Target, a HEPN domain-containing protein from Streptomycetaceae: MSSFNEVANLRATEVQVLTEAKKTLGAVYLVGYVVECRLKHFLQLNGIPFPRSGREGHNLRGLWQSTGFTKPYGHPSLFIEHWDTELRYRIALPAGVDAEDLLQGGQQLAGWVATRIRQSGSRAGSRRRRQR

Starting antibody Fv: VH: QVQLKESGPGLVAPSQSLSITCTVSGFSLTSNDVHWVRQPPGKGLEWLGIIYVSDDKNYDSALMSRLSISKDNSKSQVFLKMNSLQSTDTAMYYCASESLRTRRGMRYWGQGTLVTVSA VL: DVLMTQTPLSLPVSLGDQASISCRSSQIANPNYGDSYLEWYLQKPGQSPKLLIYKISKRFSGVPDRFSGSGSGTDFTLKISGVEAEDLGVYYCFQGYEEYLTFGGGTQLEIK

The predicted pose of the binder on its target:
Amino acid sequence: MSSFNEVANLRATEVQVLTEAKKTLGAVYLVGYVVECRLKHFLQLNGIPFPRSGREGHNLRGLWQSTGFTKPYGHPSLFIEHWDTELRYRIALPAGVDAEDLLQGGQQLAGWVATRIRQSGSRAGSRRRRQR
Amino acid sequence: QVQLKESGPGLVAPSQSLSITCTVSGFSLTSNDVHWVRQPPGKGLEWLGIIYVSDDKNYDSALMSRLSISKDNSKSQVFLKMNSLQSTDTAMYYCASESLRTRRGMRYWGQGTLVTVSA
Amino acid sequence: DVLMTQTPLSLPVSLGDQASISCRSSQIANPNYGDSYLEWYLQKPGQSPKLLIYKISKRFSGVPDRFSGSGSGTDFTLKISGVEAEDLGVYYCFQGYEEYLTFGGGTQLEIK
Repeated sequence: MSSFNEVANLRATEVQVLTEAKKTLGAVYLVGYVVECRLKHFLQLNGIPFPRSGREGHNLRGLWQSTGFTKPYGHPSLFIEHWDTELRYRIALPAGVDAEDLLQGGQQLAGWVATRIRQSGSRAGSRRRRQR
Repeated sequence: QVQLKESGPGLVAPSQSLSITCTVSGFSLTSNDVHWVRQPPGKGLEWLGIIYVSDDKNYDSALMSRLSISKDNSKSQVFLKMNSLQSTDTAMYYCASESLRTRRGMRYWGQGTLVTVSA
Repeated sequence: DVLMTQTPLSLPVSLGDQASISCRSSQIANPNYGDSYLEWYLQKPGQSPKLLIYKISKRFSGVPDRFSGSGSGTDFTLKISGVEAEDLGVYYCFQGYEEYLTFGGGTQLEIK
């Protein structure tokens, strides 16, 4: 079974392919799983329980809440608000929501989480740093 | 028409608490985030915090132990509370809105309310 | 903490000149995503601030073409071609990246 980190990294390469092909909505859908897998990897490394599957396992807001991370400003917060698995059934976003902004937000969020994973690892043995 | 209006106490004694109400109209607090920004007289803008549509909050790190932001969606009001006031908290206090849909910056600003901290 | 340093603090110009205002962040944005939420605001005397530029280079609705933003990484610039009297006031940059939301110190644009 592949680790969450391995799955996230593979999905990130697939997001790149879809982005270059101008398949923005498909890229938005997949980048949500990059974020999900990185959140699950962080929670696993820090011994924090989380839902592994089902509707709650794809609930980015619930996973985010479990990490205790401060919400990033900008398009990352936009991404958390609008992403869910129902995107697999859609050909368009709600009026006024820009797919390229959403994709950028998802990629930024994925990178932000990767940075937090590296910071957690470099403080070996630390379960959770004080957050403010 | 979109409007934000701050209502505060004007004059407050040191060590007391500040409460300011931002009343909004022409948009919903279920579709817009609200920032608080202050400006000491003759000085620059200072970001204080944001309350998101989701009720999540970020605060300026230097002030976070003294700040609290809350809202009441049904009354279209956002609240700023600051404890342990000092003379350096004298400023014009603004609320400003940002659309959740676009995240294109603080589009609408109130006129501000002056709060003076003086014995 | 993130610091935003604006230069110059005061910029005297003649009407019709080009003006250039610099904003520098103390922290490096992630270069792989081109992803600073850098904004520019103008505050005229006695008024609330007004949004001019969002996402580094995008003009807000109704902002004249003479305003342009550029930059990347830690270095950002607002340029005003052909300064008009209505452009006078204090310009602030604002960076919203992660939990770091802060204004620069301001640049006063004024007549020589």

The site centres on the target's Lys71–Gly74 loop and the neighbouring helices, with target Tyr73 held between both antibody chains. HC and LC mark the antibody's heavy and light chains, each numbered sequentially. All structures and binding outcomes here are computed rather than measured.

## Variant 1

Problem: Should I worry that HC Y52N might wreck binding?

Solution: Yes, binding is predicted to worsen relative to the starting design, which remains the current lead. In CDR-H2, HC Tyr52 rests against target Lys71. The variant cannot be placed reliably, but asparagine may be too small to replace a ring lying along the lysine.

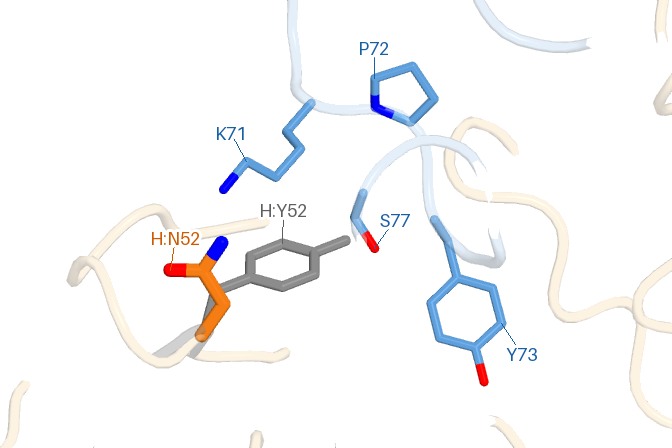
HC Y52N overlaid on the earlier pose near target Lys71 and Tyr73, with the old side chain gray, the new one orange and target residues blue. The close-ups each come from a single predicted structure, whose polar contacts are dashed; the text counts only contacts that most of the models share.

## Variant 2

Problem: Do HC H35F and LC K55N bring stronger binding than the current lead's?

Solution: No, predicted binding weakens. HC His35 (CDR-H1) contacts target Tyr73, while LC Lys55 (CDR-L2) touches target His75, forms a salt bridge with Asp101 and hydrogen-bonds to Gln104. Asparagine lacks the charge for that bridge, but the new pose is uncertain and either mutation could be responsible.

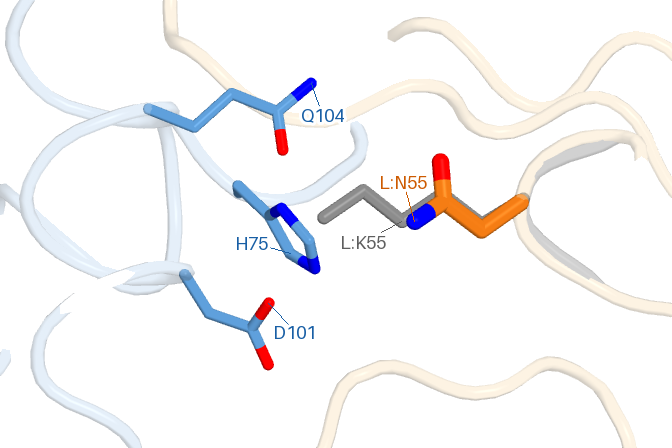
LC K55N overlaid on the earlier pose near target His75, Asp101 and Gln104.

## Variant 3

Problem: Does HC R101L with LC D35E retain, exceed or fall short of the current lead's binding?

Solution: It is predicted to fall short. HC Arg101 (CDR-H3) hydrogen-bonds to the backbone of target Ala95, which a leucine side chain cannot do. LC Asp35 (CDR-L1) only grazes target Gln104 and Gln108, and glutamate extends its charge further. Without a dependable structure, the cause stays open.

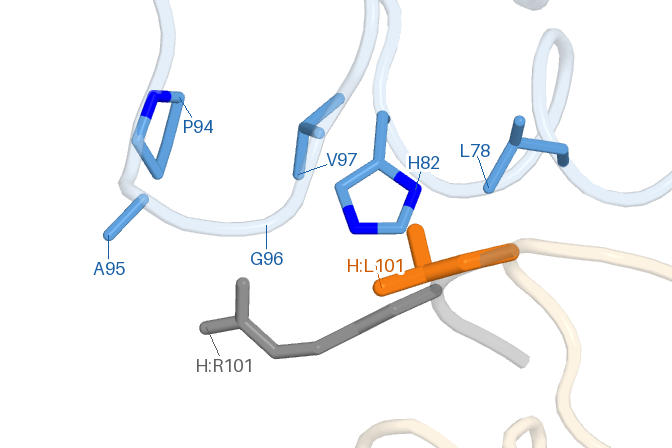
HC R101L near target Ala95 and Gly96.

## Variant 4

Problem: In which direction does HC H35Y push binding?

Solution: Downward, in the prediction. No clear binding mode emerges, but tyrosine may be too bulky for the space HC His35 fills beside target Tyr73.

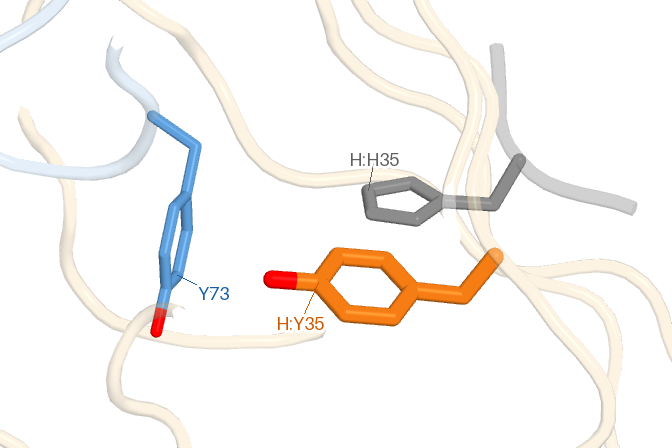
HC H35Y beside target Tyr73.

## Variant 5

Problem: Does the HC G105D variant lose affinity?

Solution: Yes, predicted affinity drops. HC Gly105 (CDR-H3) lies just within reach of target Tyr73. Aspartate may crowd that ring or bury an unpaired charge, though its placement is unresolved.

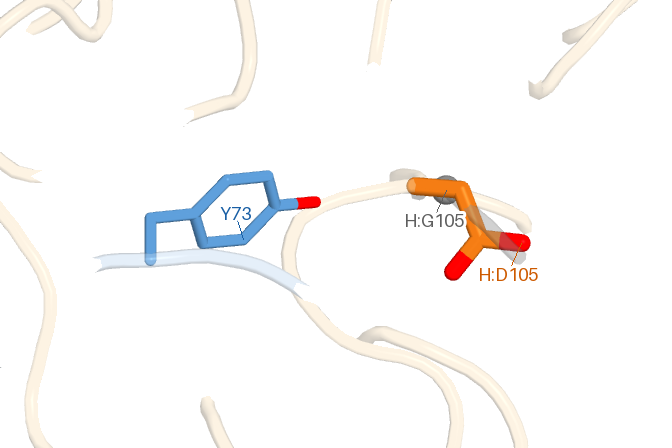
HC G105D overlaid on the earlier pose beside target Tyr73.

## Variant 6

Problem: After HC D56L, HC G105L and LC Y33F, how well does the antibody bind?

Solution: Less well than before, by prediction. HC Asp56 (CDR-H2) gives up the charge that pairs with target Lys71, HC position 105 gains bulk near target Tyr73, and LC Tyr33 (CDR-L1), which leans on target Gln107, loses its hydroxyl. The pose is unreliable, and these effects cannot be separated.

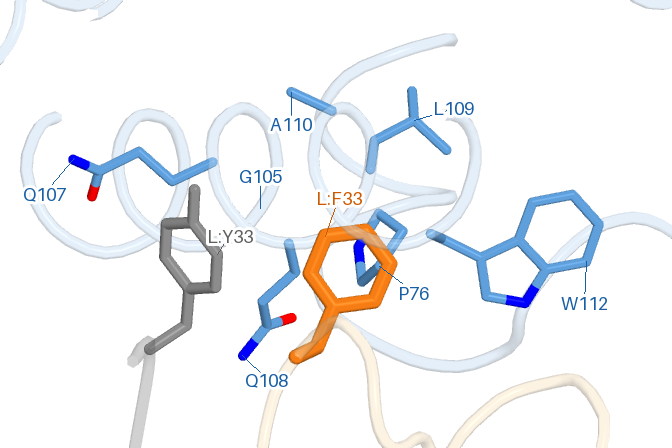
LC Y33F overlaid on the earlier pose near target Gln107 and Gln108.

## Variant 7

Problem: Should I worry that LC D35S might spoil binding?

Solution: No, it is predicted to enhance it, and this variant becomes the current lead. The aspartate only skims target Gln104 and Gln108, and serine makes no lasting contact. Elsewhere, HC Arg101 gains contact with target Gly96, and LC Tyr33 with target Gln108. Removing an unpaired charge may let the loops settle closer, consistent with the poorer result for the variant carrying glutamate here.

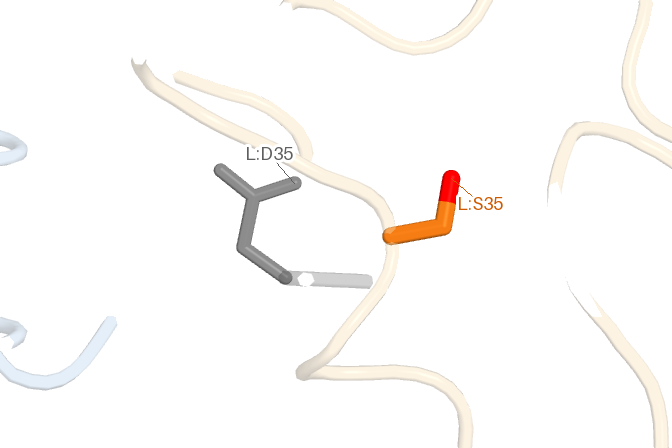
LC D35S, with the earlier antibody overlaid on the new pose and no target residue close enough to draw.

## Variant 8

Problem: Do HC L100F and LC E98F bring stronger binding than the current lead's?

Solution: Yes, stronger binding is predicted, and both are carried forward. In CDR-L3, LC Phe98 keeps glutamate's backbone hydrogen bond with target Tyr73 and its contact with Trp112, while adding Pro72, Pro76, Gln108 and Leu109. This largely nonpolar pocket plausibly suits a ring better than a carboxylate. In CDR-H3, HC Phe100 meets target Glu81 as leucine does, and HC Arg103 leaves target His75. Neither mutation's share is isolated.

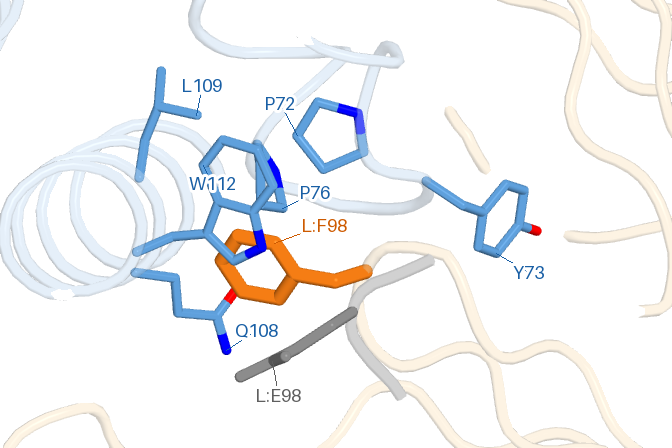
LC E98F among target Pro72, Pro76, Leu109 and Trp112.

## Variant 9

Problem: Does HC Y52L with HC F100L retain, exceed or fall short of the current lead's binding?

Solution: It falls far short in the prediction. HC Tyr52 and Phe100 lie against target Lys71 and Glu81, whereas Leu52 merely brushes target Pro72 and Ser77, and Leu100 target Leu78. HC Ser54 also loses its hydrogen bond to target Lys71, and LC Phe98 its contact with target Gln108. Together with variant 1, this suggests that HC position 52 benefits from a ring.

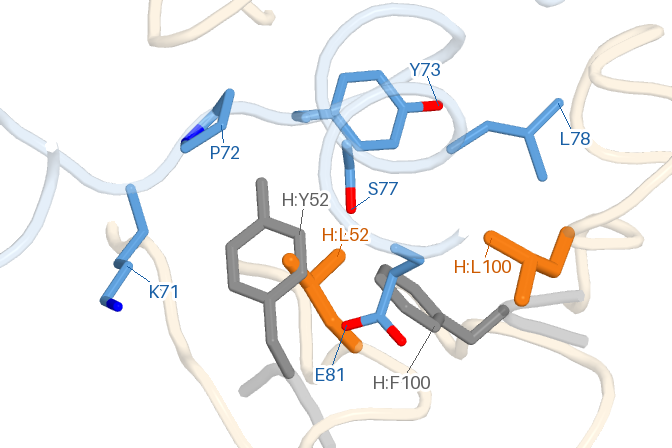
HC Y52L and F100L near target Lys71, Leu78 and Glu81.

## Variant 10

Problem: In which direction do LC P31D and Y37T push binding?

Solution: Upward, as modelled, so both CDR-L1 mutations join the current lead. LC position 31 has no stable target contact before or after. LC Tyr37 rests on target His75, while the smaller threonine only skims Tyr73, Gly74 and His75. These contacts do not explain the gain.

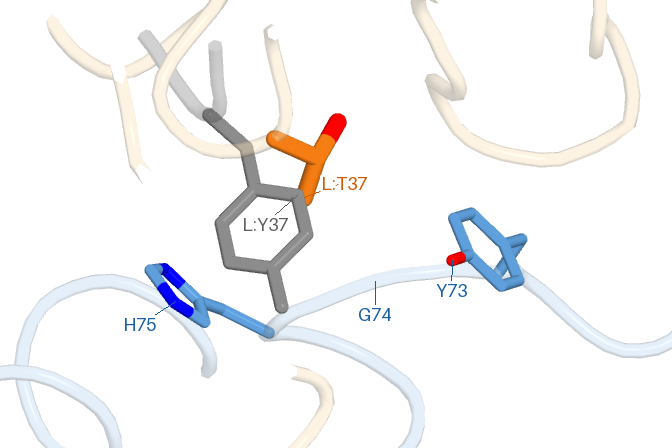
LC Y37T near target Tyr73, Gly74 and His75.

## Variant 11

Problem: Does the variant with HC E98Q, LC S36A and LC L101K lose affinity?

Solution: Yes, a large loss is predicted. HC Glu98 (CDR-H3) hydrogen-bonds to target Tyr73, and LC Leu101 (CDR-L3) lies against it. LC Ser36 (CDR-L1) hydrogen-bonds to target His75 and Gln104. No trustworthy pose emerges, but a weaker acceptor in glutamine, the missing serine hydroxyl and a buried lysine could each contribute.

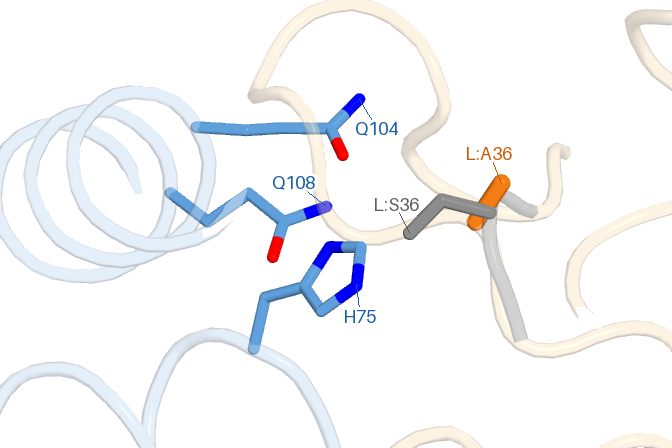
LC S36A overlaid on the earlier pose near target His75 and Gln104.

## Variant 12

Problem: After HC R103L, LC N30D and LC F60A, how well does the antibody bind?

Solution: It is expected to bind better, and all three are kept. HC Arg103 contacts target Tyr73, Gly74 and Leu78 and hydrogen-bonds to Ser77. Leucine instead covers Gly74, His75 and Leu78, a patch that may suit a compact nonpolar group. The gain comes despite losing the salt bridge from HC Asp56 to target Lys71 and the hydrogen bond from LC Ser36 to target Gln104. LC positions 30 (CDR-L1) and 60 (CDR-L2) make no persistent contact either way, but could act indirectly.

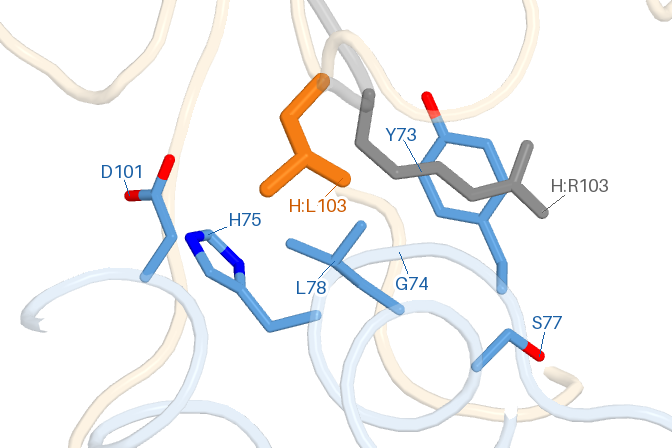
HC R103L near target Gly74, His75, Ser77 and Leu78.

## Variant 13

Problem: Should I worry that HC S54D, LC N32K and LC S36T might wreck binding?

Solution: No, predicted binding is about the same, and the current lead stays. In CDR-H2, HC Asp54 turns a glancing contact with target Lys71 into a salt bridge. LC Lys32 (CDR-L1) gains a hydrogen bond to target Gln16, and LC Tyr97 meets target Trp112. LC Thr36, like serine, only grazes target Gln104 and Gln108. The new polar bonds may just repay the cost of displacing water.

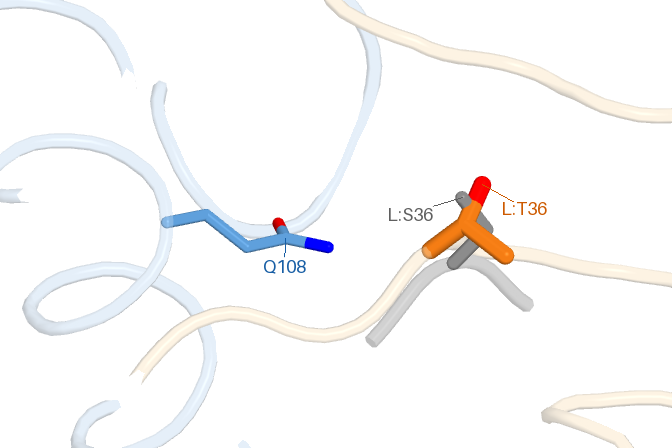
LC S36T beside target Gln108.

## Variant 14

Problem: Do LC N32K and S36T alone bring stronger binding than the current lead's?

Solution: No, computed binding roughly matches it, and neither is kept. LC Lys32 now finds no steady partner, LC Thr36 brushes target Gln108, and LC Thr37 gains contact with target Tyr73. Comparison with variant 13 suggests that the HC Asp54 salt bridge adds little.

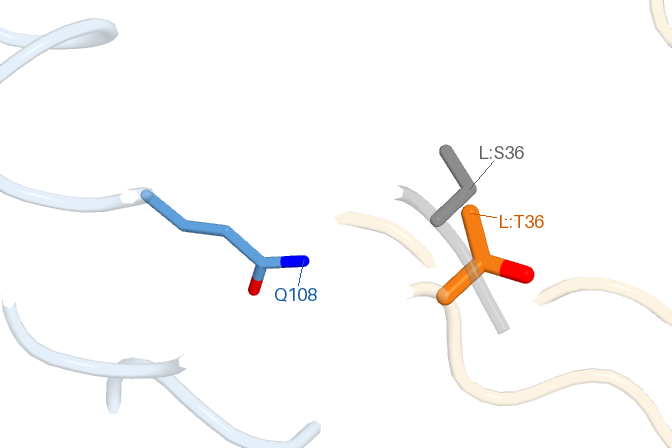
LC S36T near target Gln108.

## Variant 15

Problem: Does HC H35W retain, exceed or fall short of the current lead's binding?

Solution: It is predicted to fall short. Tryptophan contacts target Tyr73 as histidine does, HC Asp56 regains its bridge to target Lys71, and LC Tyr33 adds packing and a backbone hydrogen bond with target Gln108. The contacts do not explain the loss, but every variant with a larger ring here fares worse, suggesting that histidine's size or polarity matters.

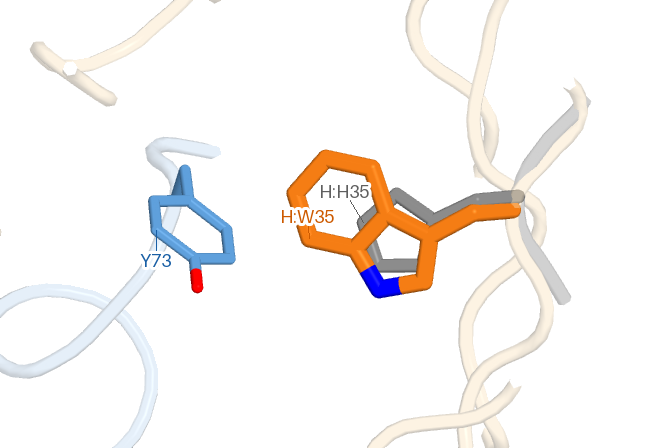
HC H35W beside target Tyr73.

## What this target favors

The best design is variant 12, predicted to bind far better than the start. It carries HC L100F and R103L, with LC N30D, P31D, D35S, Y37T, F60A and E98F.

Final sequence: VH: QVQLKESGPGLVAPSQSLSITCTVSGFSLTSNDVHWVRQPPGKGLEWLGIIYVSDDKNYDSALMSRLSISKDNSKSQVFLKMNSLQSTDTAMYYCASESFRTLRGMRYWGQGTLVTVSA VL: DVLMTQTPLSLPVSLGDQASISCRSSQIADDNYGSSTLEWYLQKPGQSPKLLIYKISKRASGVPDRFSGSGSGTDFTLKISGVEAEDLGVYYCFQGYFEYLTFGGGTQLEIK

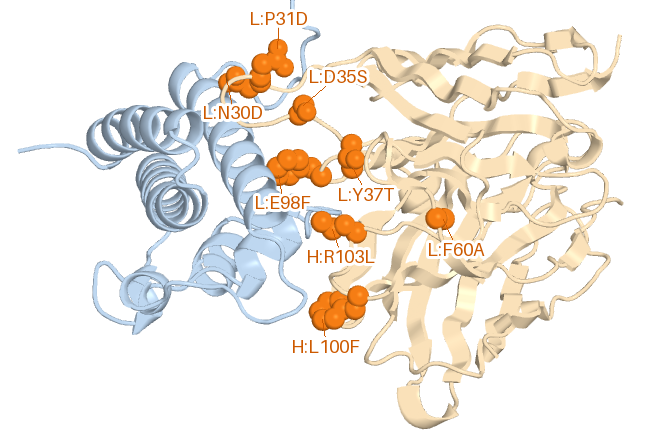
The final complex, with the target pale blue, the antibody pale orange and mutated side chains as orange spheres.

The predictions favor a close enclosure of target Tyr73: histidine at HC 35, a hydrogen-bonding glutamate at HC 98, glycine at HC 105, and nonpolar HC Ile50 and LC Leu101. Around it, they favor aromatic rings at HC 52 against target Lys71, at HC 100 against target Glu81, and at LC 98 in the pocket beside target Trp112. Leucine at HC 103 and small, neutral side chains at LC 35 and 37 also fit, although of the retained mutations only LC D35S is tested alone.

Salt bridges persist from LC Lys55 to target Asp101 and from LC Glu99 to target Arg116, but extra polar contacts from HC 54 and LC 32 bring no evident gain. The predictions argue against larger rings at HC 35, losing the ring at HC 52, an acid at LC 35, and new charge or bulk beside target Tyr73.